# Nanobody edits against a bacterial Rieske domain-containing protein

Target, a bacterial Rieske domain-containing protein: MSDTRDTESSAGGPGGAADARRGRRRFLALMGGLSACWTGASLYPAYRFLSPQAPPDPFAENGRAAVEKVTPADVARPGMGKNGGYAGRGVIIFRAQSGELRAFDSKCTHAGCNVEFQGERLFCNCHGGVYDLDGTNIAGPPPRPLTKLRAFEENGVLYVARIAAPAKG

Starting nanobody (both chains numbered sequentially): QVQLQESGGGLVQPGGSLRLSCAASGSTISDGDHGWYRQAPGKQREPVAISTERFSGFYAEPVKGRFTISRDNAQNKVYLQMNSLKPEDTAVYYCWLYDDGDDQISWGQGTQVTVSS

Structure prediction before any mutation:
């Protein structure tokens, strides 16, 4: 009769239990590792899709962006100006009385509403922000000036670029 | 609690005039920036006229020379005199107030201005 040894063997004897536990641990570890890989491989695309990505650099192509919806004719004389786009962002471009071509990112520094060229001033569409033609906040809630951009014409197209050059290493 | 109430809107023929009024309570008009915005059907809200303690008014290009912002400090009211009205001036006009002491922005409920034949 092997009733006690059969019970103890299924519950694990010293030599047999050690080998069975070692085999079971290797199997469970393998199954756990495969499950972790499957879970990670399944969740990673959802994580990447749902995670915010950094916005693209608007000046990735040759350090500049072409201006949309504004042509050189729109800014041909002092005092002329218009809102347009650059790399999926808003921009204000105008010809100063000095003859200088000026550009500002049109994102209001208060809450991110669009700022529009209004001849002698730049007005926020949302909350009463007013900026002068140097981009300085002069009325309403905006806490700081607009972001200034370098503006220039090349081959009949307007471009904008960063004002400050990166530091050289 | 700041409350703004506009009045003086209505229907007017092209070339006509209206005077909008905005009564304020809970804040003093002369202590902050104030003015008028408008919103036409299907369009985004846009600035019309902004006044500060320091300057008597900044005007949006389409209304410059035709509209005049003013205030009555004793009655704590802001006005918008609108002359030479055009159909493109048709909109709901909102009074607006910014109190830089509290960093608070207040809006009125709006008054309808309709310019048509």
């Amino acid at each position: 009769m092997s009733d006690t040894r059969d019970t103890e063997s299924s519950a694990g004897g010293p030599g047999g239990a050690a080998d069975a536990r070692r085999g079971r641990r290797r199997f469970l570890a393998l199954m756990g590792g495969l499950s972790a890989c499957w879970t990670g491989a399944s969740l990673y695309p959802a994580y990447r899709f749902l995670s915010p990505q950094a916005p693209p650099d608007p000046f990735a192509e040759n350090g500049r962006a072409a201006v949309e919806k504004v042509t050189p004719a729109d800014v041909a004389r002092p005092g002329m100006g218009k809102n347009g786009g650059y790399a999926g962002r808003g921009v204000i471009i105008f010809r100063a009385q000095s003859g200088e071509l000026r550009a500002f990112d049109s994102k209001c520094t208060h809450a991110g509403c669009n700022v529009e060229f209004q001849g002698e001033r730049l007005f926020c569409n949302c909350h009463g922000g007013v900026y002068d033609l140097d981009g300085t906040n002069i009325a309403g809630p905006p806490p700081r000036p607009l972001t200034k951009l370098r503006a220039f014409e090349e081959n009949g197209v307007l471009y904008v670029a960063r004002i400050a050059a990166p530091a050289k290493g | 609690q700041v409350q703004l109430q506009e009045s003086g809107g209505g229907l007017v023929q092209p070339g006509g005039s209206l005077r909008l009024s905005c009564a304020a309570s809970g804040s003093t008009i002369s202590d902050g920036d104030h003015g008028w915005y408008r919103q036409a059907p299907g369009k985004q809200r846009e600035p019309v006229a902004i006044s500060t303690e320091r300057f008597s008014g900044f005007y949006a290009e389409p209304v410059k020379g035709r509209f005049t912002i003013s205030r009555d400090n004793a009655q704590n009211k802001v006005y918008l005199q609108m002359n030479s009205l055009k159909p493109e001036d048709t909109a709901v006009y909102y009074c607006w107030l910014y109190d830089d002491g509290d960093d608070q922005i207040s809006w009125g409920q709006g008054t309808q201005v309709t310019v048509s034949s």

All structures and binding effects described here were computed rather than measured.

## D33N

With D33N, predicted binding became much worse than for the starting design, the initial reference. The binder's Asp33, in CDR1, had hydrogen-bonded to the backbone of target Gly140, whereas the mutant could not be placed reliably. Asparagine is similar in size but neutral, so the charge may have mattered.

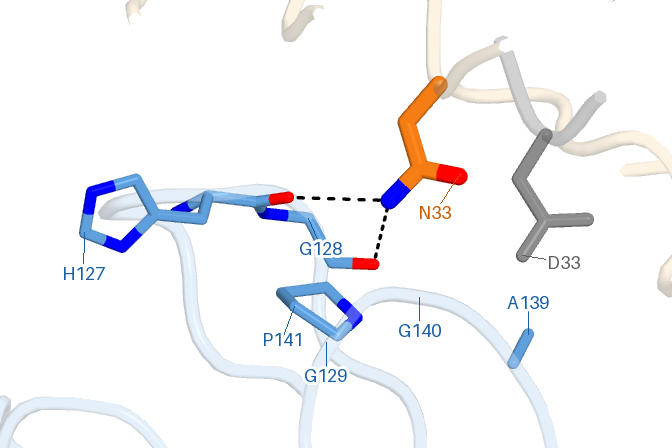
D33N near target Ala139, Gly140 and Pro141, with the old side chain gray, the new one orange and target residues blue. These views use one predicted model apiece and draw its polar contacts as dashes; only those that persist from model to model count as bonds in the text.

## D33L

Predicted affinity following D33L turned out far lower. Leucine's side chain cannot form the hydrogen bond that Asp33 made to target Gly140, and no dependable binding mode emerged.

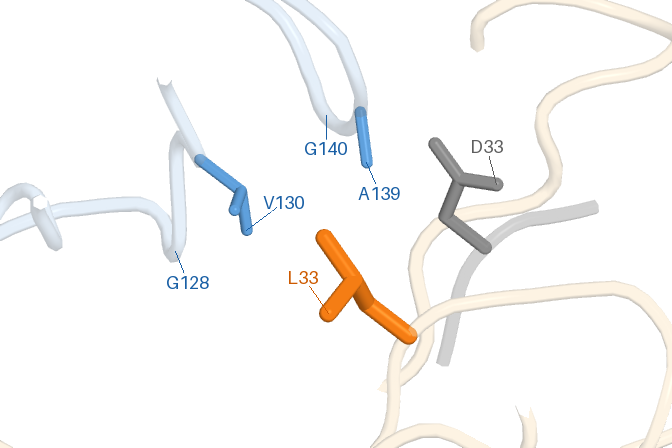
D33L near target Val130, Ala139 and Gly140.

## I50R and F58Y

Modelled binding strength for the I50R/F58Y mutant seemed far below the reference. In CDR2, Ile50 had rested against target Phe123 and Val130, while Phe58 covered those residues plus Arg121, Ile138 and Ala139. The mutant's placement was uncertain. A charge and a hydroxyl probably suited this largely hydrophobic patch poorly, though their effects were not separated.

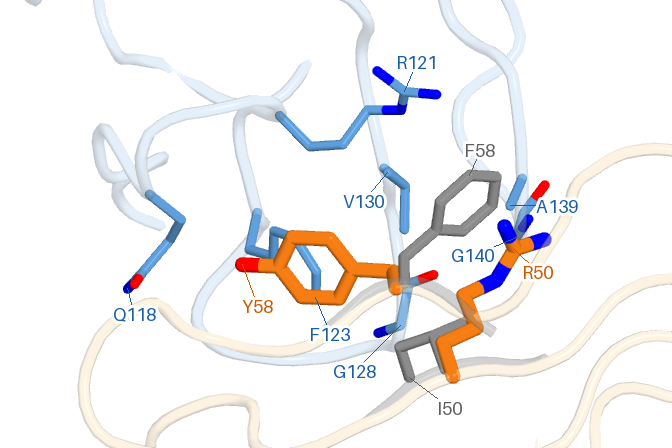
I50R and F58Y, overlaid on the reference pose, near target Arg121, Phe123 and Val130.

## Y98R and I105D

With Y98R and I105D, recognition of the target was expected to deteriorate sharply. In CDR3, Tyr98 had lain against target Gly140 and Pro141, and Ile105 against His127 and Pro141. No reliable complex was obtained. Both edits introduced charge beside the nonpolar proline ring, and either could have been responsible.

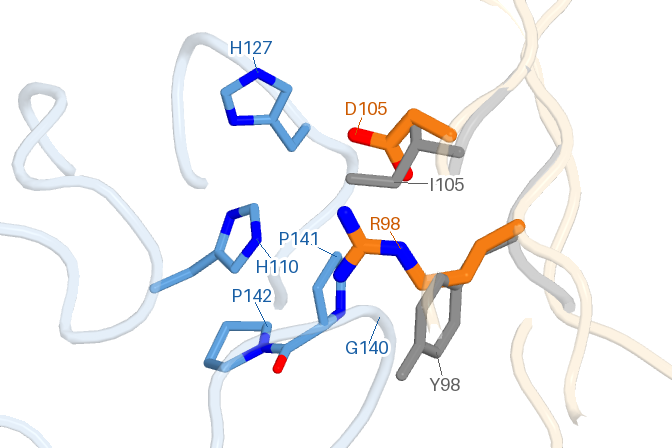
Y98R and I105D, overlaid on the reference pose, near target His127, Gly140 and Pro141.

## T52P and Y98K

Modelling suggested that, upon T52P and Y98K, the binder lost much of its affinity. Thr52 in CDR2 had contacted target Ala139, and Tyr98 had covered Gly140 and Pro141; the mutant's contacts were unresolved. Proline may have distorted CDR2, or lysine may have been a poor substitute for an aromatic ring.

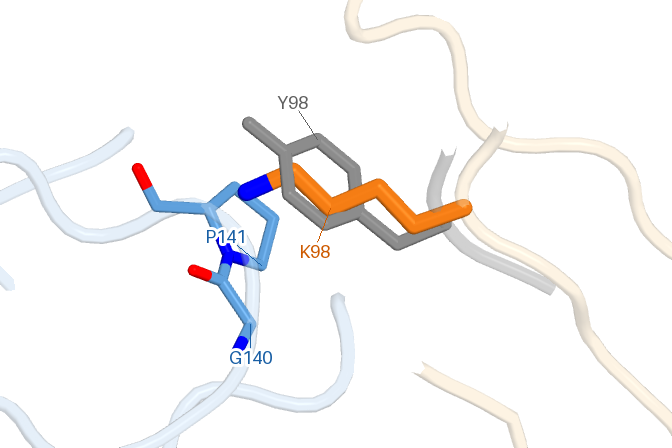
Y98K, overlaid on the reference pose, near target Gly140 and Pro141.

## I50A and F58L

The predicted binding outcome for I50A with F58L was a gain, and this mutant became the reference. Ala50 only grazed target Val130, while Leu58 kept Arg121, Val130 and Ile138 but gave up Phe123 and Ala139. Elsewhere, the binder's Phe55 gained contact with target Ile138, while Trp96 lost its packing against His127 and Ile105 against Pro141. The smaller pair may have let CDR2 settle differently, but neither edit could be credited alone.

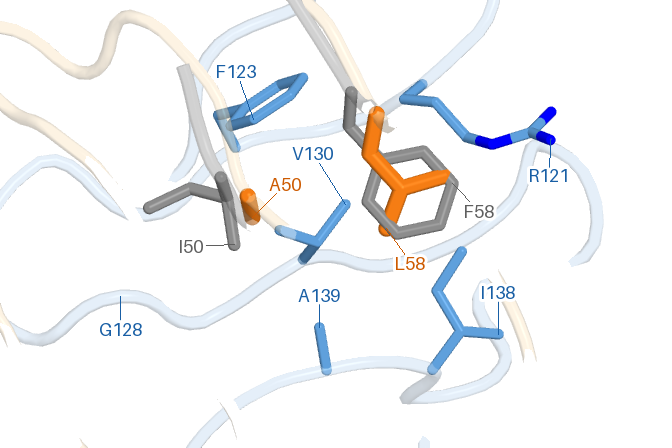
I50A and F58L near target Arg121, Phe123, Val130 and Ile138.

## L58F

When it came to L58F, predicted binding got much worse. Leu58 had met target Arg121, Val130 and Ile138, and restoring phenylalanine left the docking uncertain. Because Phe58 had been accommodated alongside Ile50, the two binder positions appeared coupled, with Ala50 favoring leucine.

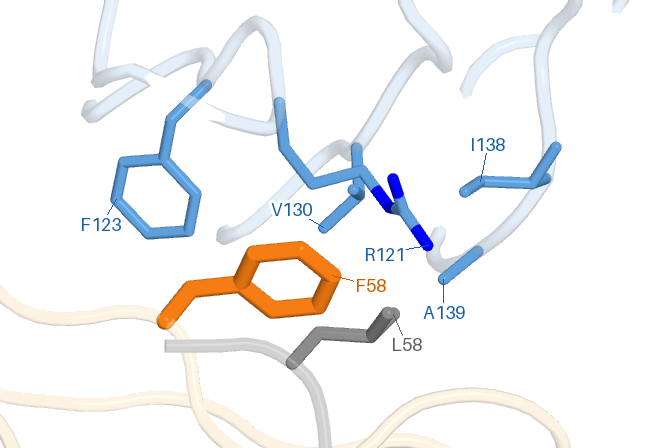
L58F near target Arg121, Val130 and Ile138.

## I105V

Computed affinity following I105V turned out higher, and the edit was carried forward. Ile105 had touched target His127, whereas Val105 lay against Pro141. Valine is still branched and hydrophobic but one carbon smaller, which perhaps let it fit better beside the proline.

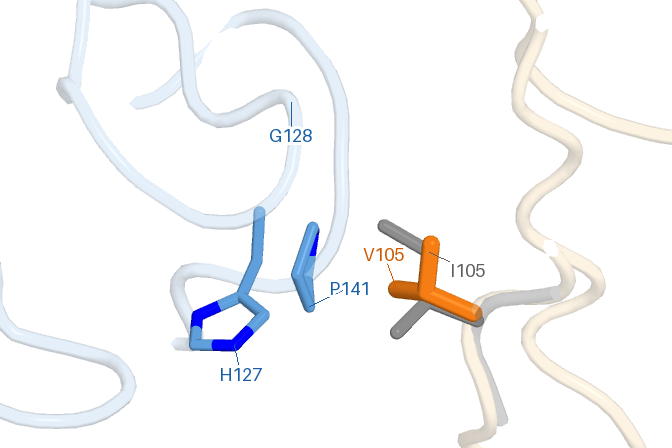
I105V near target His127 and Pro141.

## Y59W and W96Y

Predicted binding strength for the Y59W/W96Y mutant seemed far lower than for the reference. Tyr59 in CDR2 had only brushed target Gln118 and Phe123, while Trp96 in CDR3 had pressed against Gly128. No trustworthy arrangement was found. Added bulk at 59 or a smaller ring over the glycine could each have contributed.

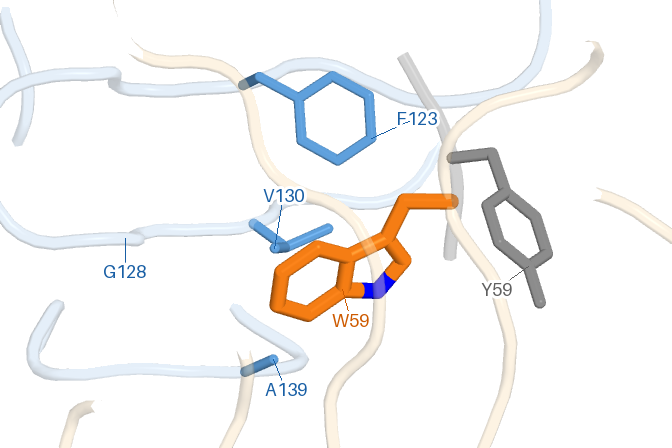
Y59W with target Phe123, Gly128, Val130 and Ala139.

## D33N revisited

With D33N made on the updated reference, recognition was again expected to deteriorate severely. Asp33 had still been bonded to the backbone of target Gly140, and the mutant again lacked a reliable placement. The apparent need for aspartate had persisted through the CDR2 and CDR3 edits.

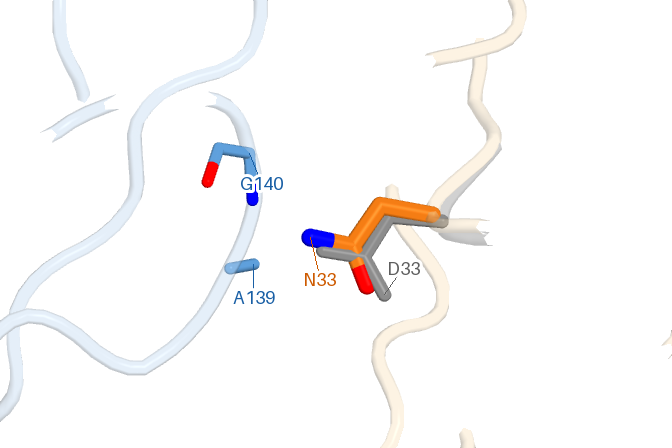
D33N, overlaid on the reference pose, near target Ala139 and Gly140.

## Y98W

Modelling suggested that, upon Y98W, the binder gained affinity, making this mutant the reference. Like tyrosine, Trp98 covered target Gly140 and Pro141, and the binder's Asp103 gained a backbone hydrogen bond to target His110. The broader indole plausibly made a better lid for the exposed glycine backbone and proline ring.

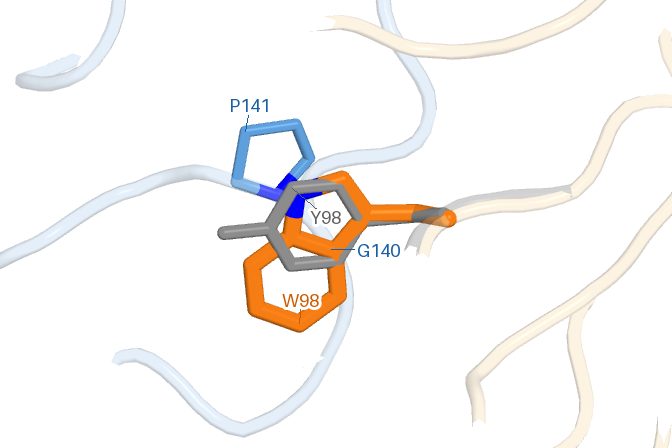
Y98W near target Gly140 and Pro141.

## V105P

The predicted binding outcome for V105P was a large loss. In the current reference, Val105 touched both target His127 and Pro141; the mutant could not be positioned with confidence. Proline is close to valine in size, but it restricts the backbone and lacks an amide hydrogen, so it may have disturbed CDR3.

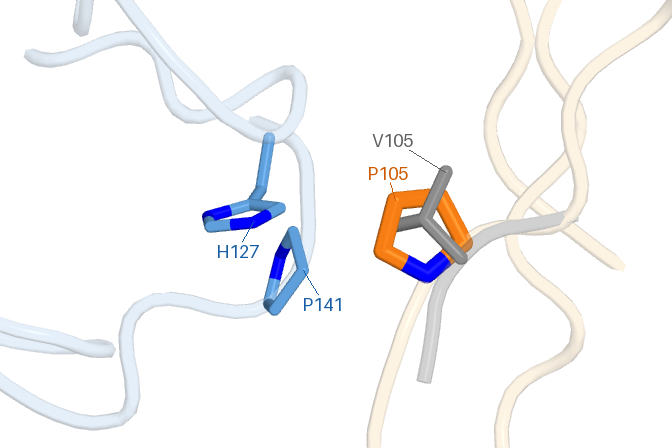
V105P, overlaid on the reference pose, near target His127 and Pro141.

## D33Y

As for D33Y, modelled binding got far worse. A bulky ring replaced the carboxylate bonded to target Gly140, and no convincing complex resulted. Together with asparagine and leucine, this suggested that the site called for a short, negatively charged hydrogen-bond acceptor.

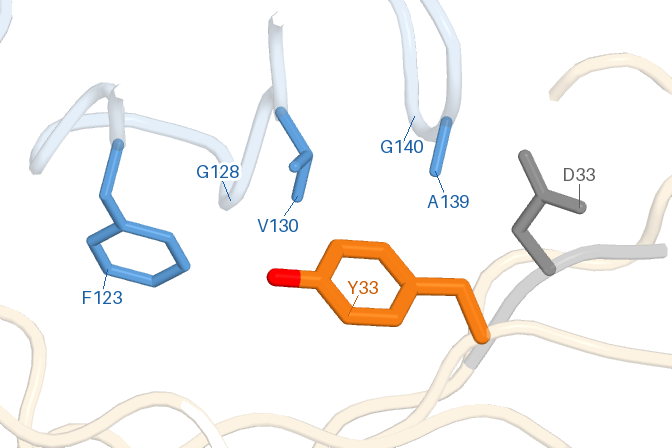
D33Y near target Val130, Ala139 and Gly140.

## Y59F

Predicted affinity following Y59F turned out essentially unchanged, so the reference kept Tyr59. Both rings made only glancing contact with target Gln118 and Phe123. The hydroxyl apparently contributed little at this edge of the interface.

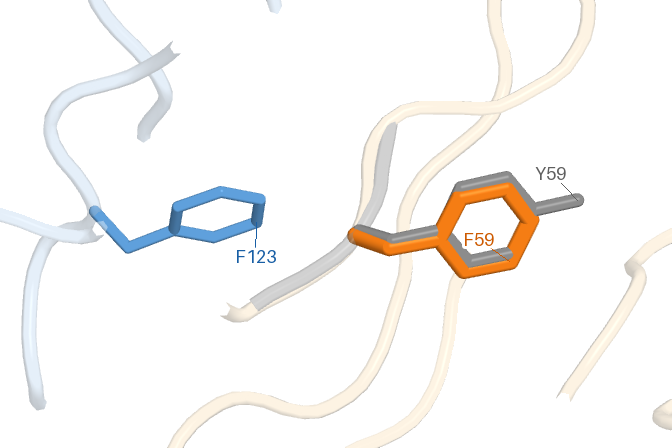
Y59F near target Phe123.

## W98L

Computed binding strength for the W98L mutant seemed much lower than for the reference. Leu98 still contacted target Gly140 and Pro141, but the binder's framework Arg45 lost its hydrogen bond to the backbone of target Cys126. Hydrophobicity alone appeared insufficient; a broad, flat ring may have helped hold the wider interface in position.

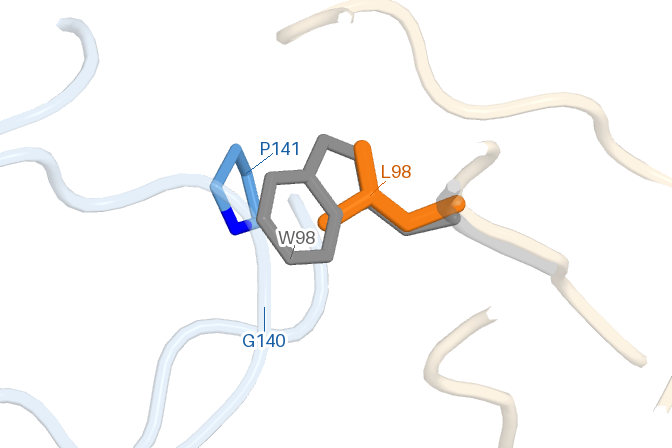
W98L near target Gly140 and Pro141.

## W98R

With W98R, recognition was expected to deteriorate greatly. The indole over target Gly140 and Pro141 gave way to a flexible, charged chain, and the binding mode became uncertain. This single edit supported the aromatic preference that the paired Y98R and Y98K edits had left ambiguous.

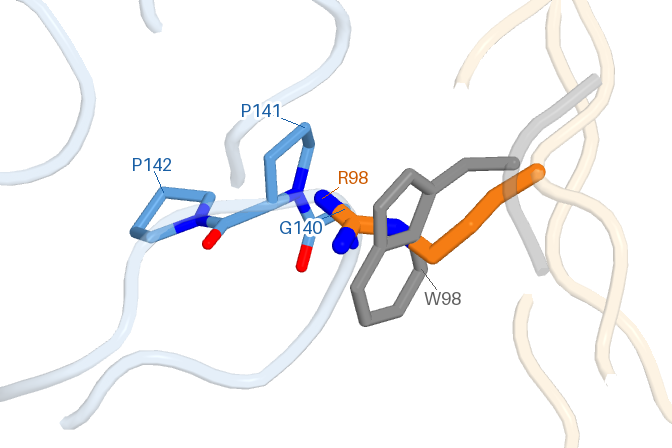
W98R, overlaid on the reference pose, near target Gly140, Pro141 and Pro142.

## T52I

Modelling suggested that, upon T52I, the binder lost a great deal of affinity. Thr52 had sat against target Ala139, and the mutant had no well-defined placement. Isoleucine is larger and lacks the hydroxyl, but the contacts did not reveal which difference mattered.

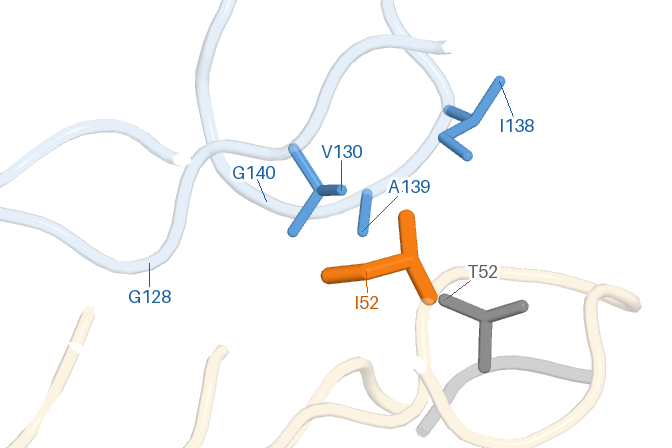
T52I, overlaid on the reference pose, near target Ile138, Ala139 and Gly140.

## A50G

The predicted binding outcome for A50G was a heavy loss, with no reliable complex. Ala50 had only skimmed target Val130, so that contact hardly explained the result. Glycine may instead have made the CDR2 backbone too flexible.

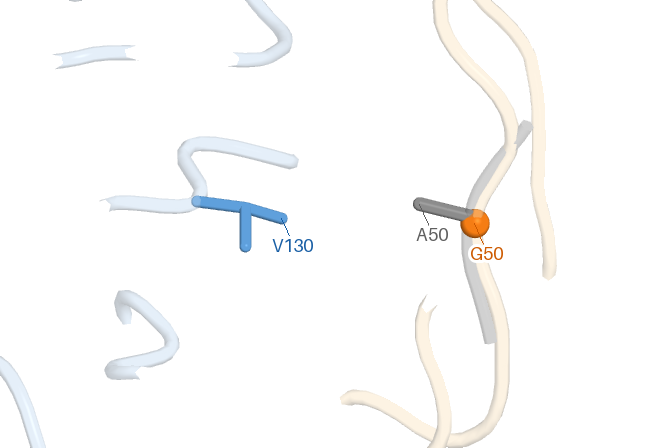
A50G, overlaid on the reference pose, near target Val130.

## The resulting design

The best design carried I50A, F58L, Y98W and I105V. It was predicted to bind far better than the starting nanobody, with a confidently modelled interface.

Final sequence: QVQLQESGGGLVQPGGSLRLSCAASGSTISDGDHGWYRQAPGKQREPVAASTERFSGLYAEPVKGRFTISRDNAQNKVYLQMNSLKPEDTAVYYCWLWDDGDDQVSWGQGTQVTVSS

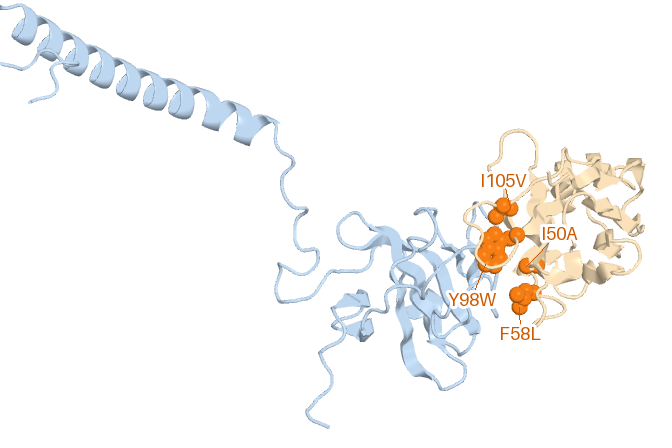
The final complex, with the target pale blue, the binder pale orange and side chains differing from the start as orange spheres.

## What this target wants from a binder

Around target Gly140 and Pro141, the predictions favored aspartate at binder position 33 to bond to the backbone, a broad aromatic at 98 (tryptophan over tyrosine) and a compact, branched valine at 105. Against target Arg121, Val130, Ile138 and Ala139, they favored Leu58 paired with Ala50, and threonine at 52, with Phe55 adding hydrophobic contact. Position 59 accepted tyrosine or phenylalanine.

Other binder residues supported the modelled interface without being tested individually. Framework Tyr37 hydrogen-bonded to the backbone of target Cys124 and Gly128, and Arg45 to that of Cys126. Pro47 met target Phe123, Glu61 made a backbone hydrogen bond to Gln118, and Lys64 formed a salt bridge with Glu120. In CDR3, Trp96 covered target Gly128, and Asp103 made a backbone hydrogen bond to His110.

The predictions argued against asparagine, leucine or tyrosine at 33, glycine at 50, isoleucine at 52, phenylalanine at 58 alongside Ala50, leucine or arginine at 98, and proline at 105. Paired edits that brought charge to the largely nonpolar contacts were also disfavored, as was Y59W with W96Y.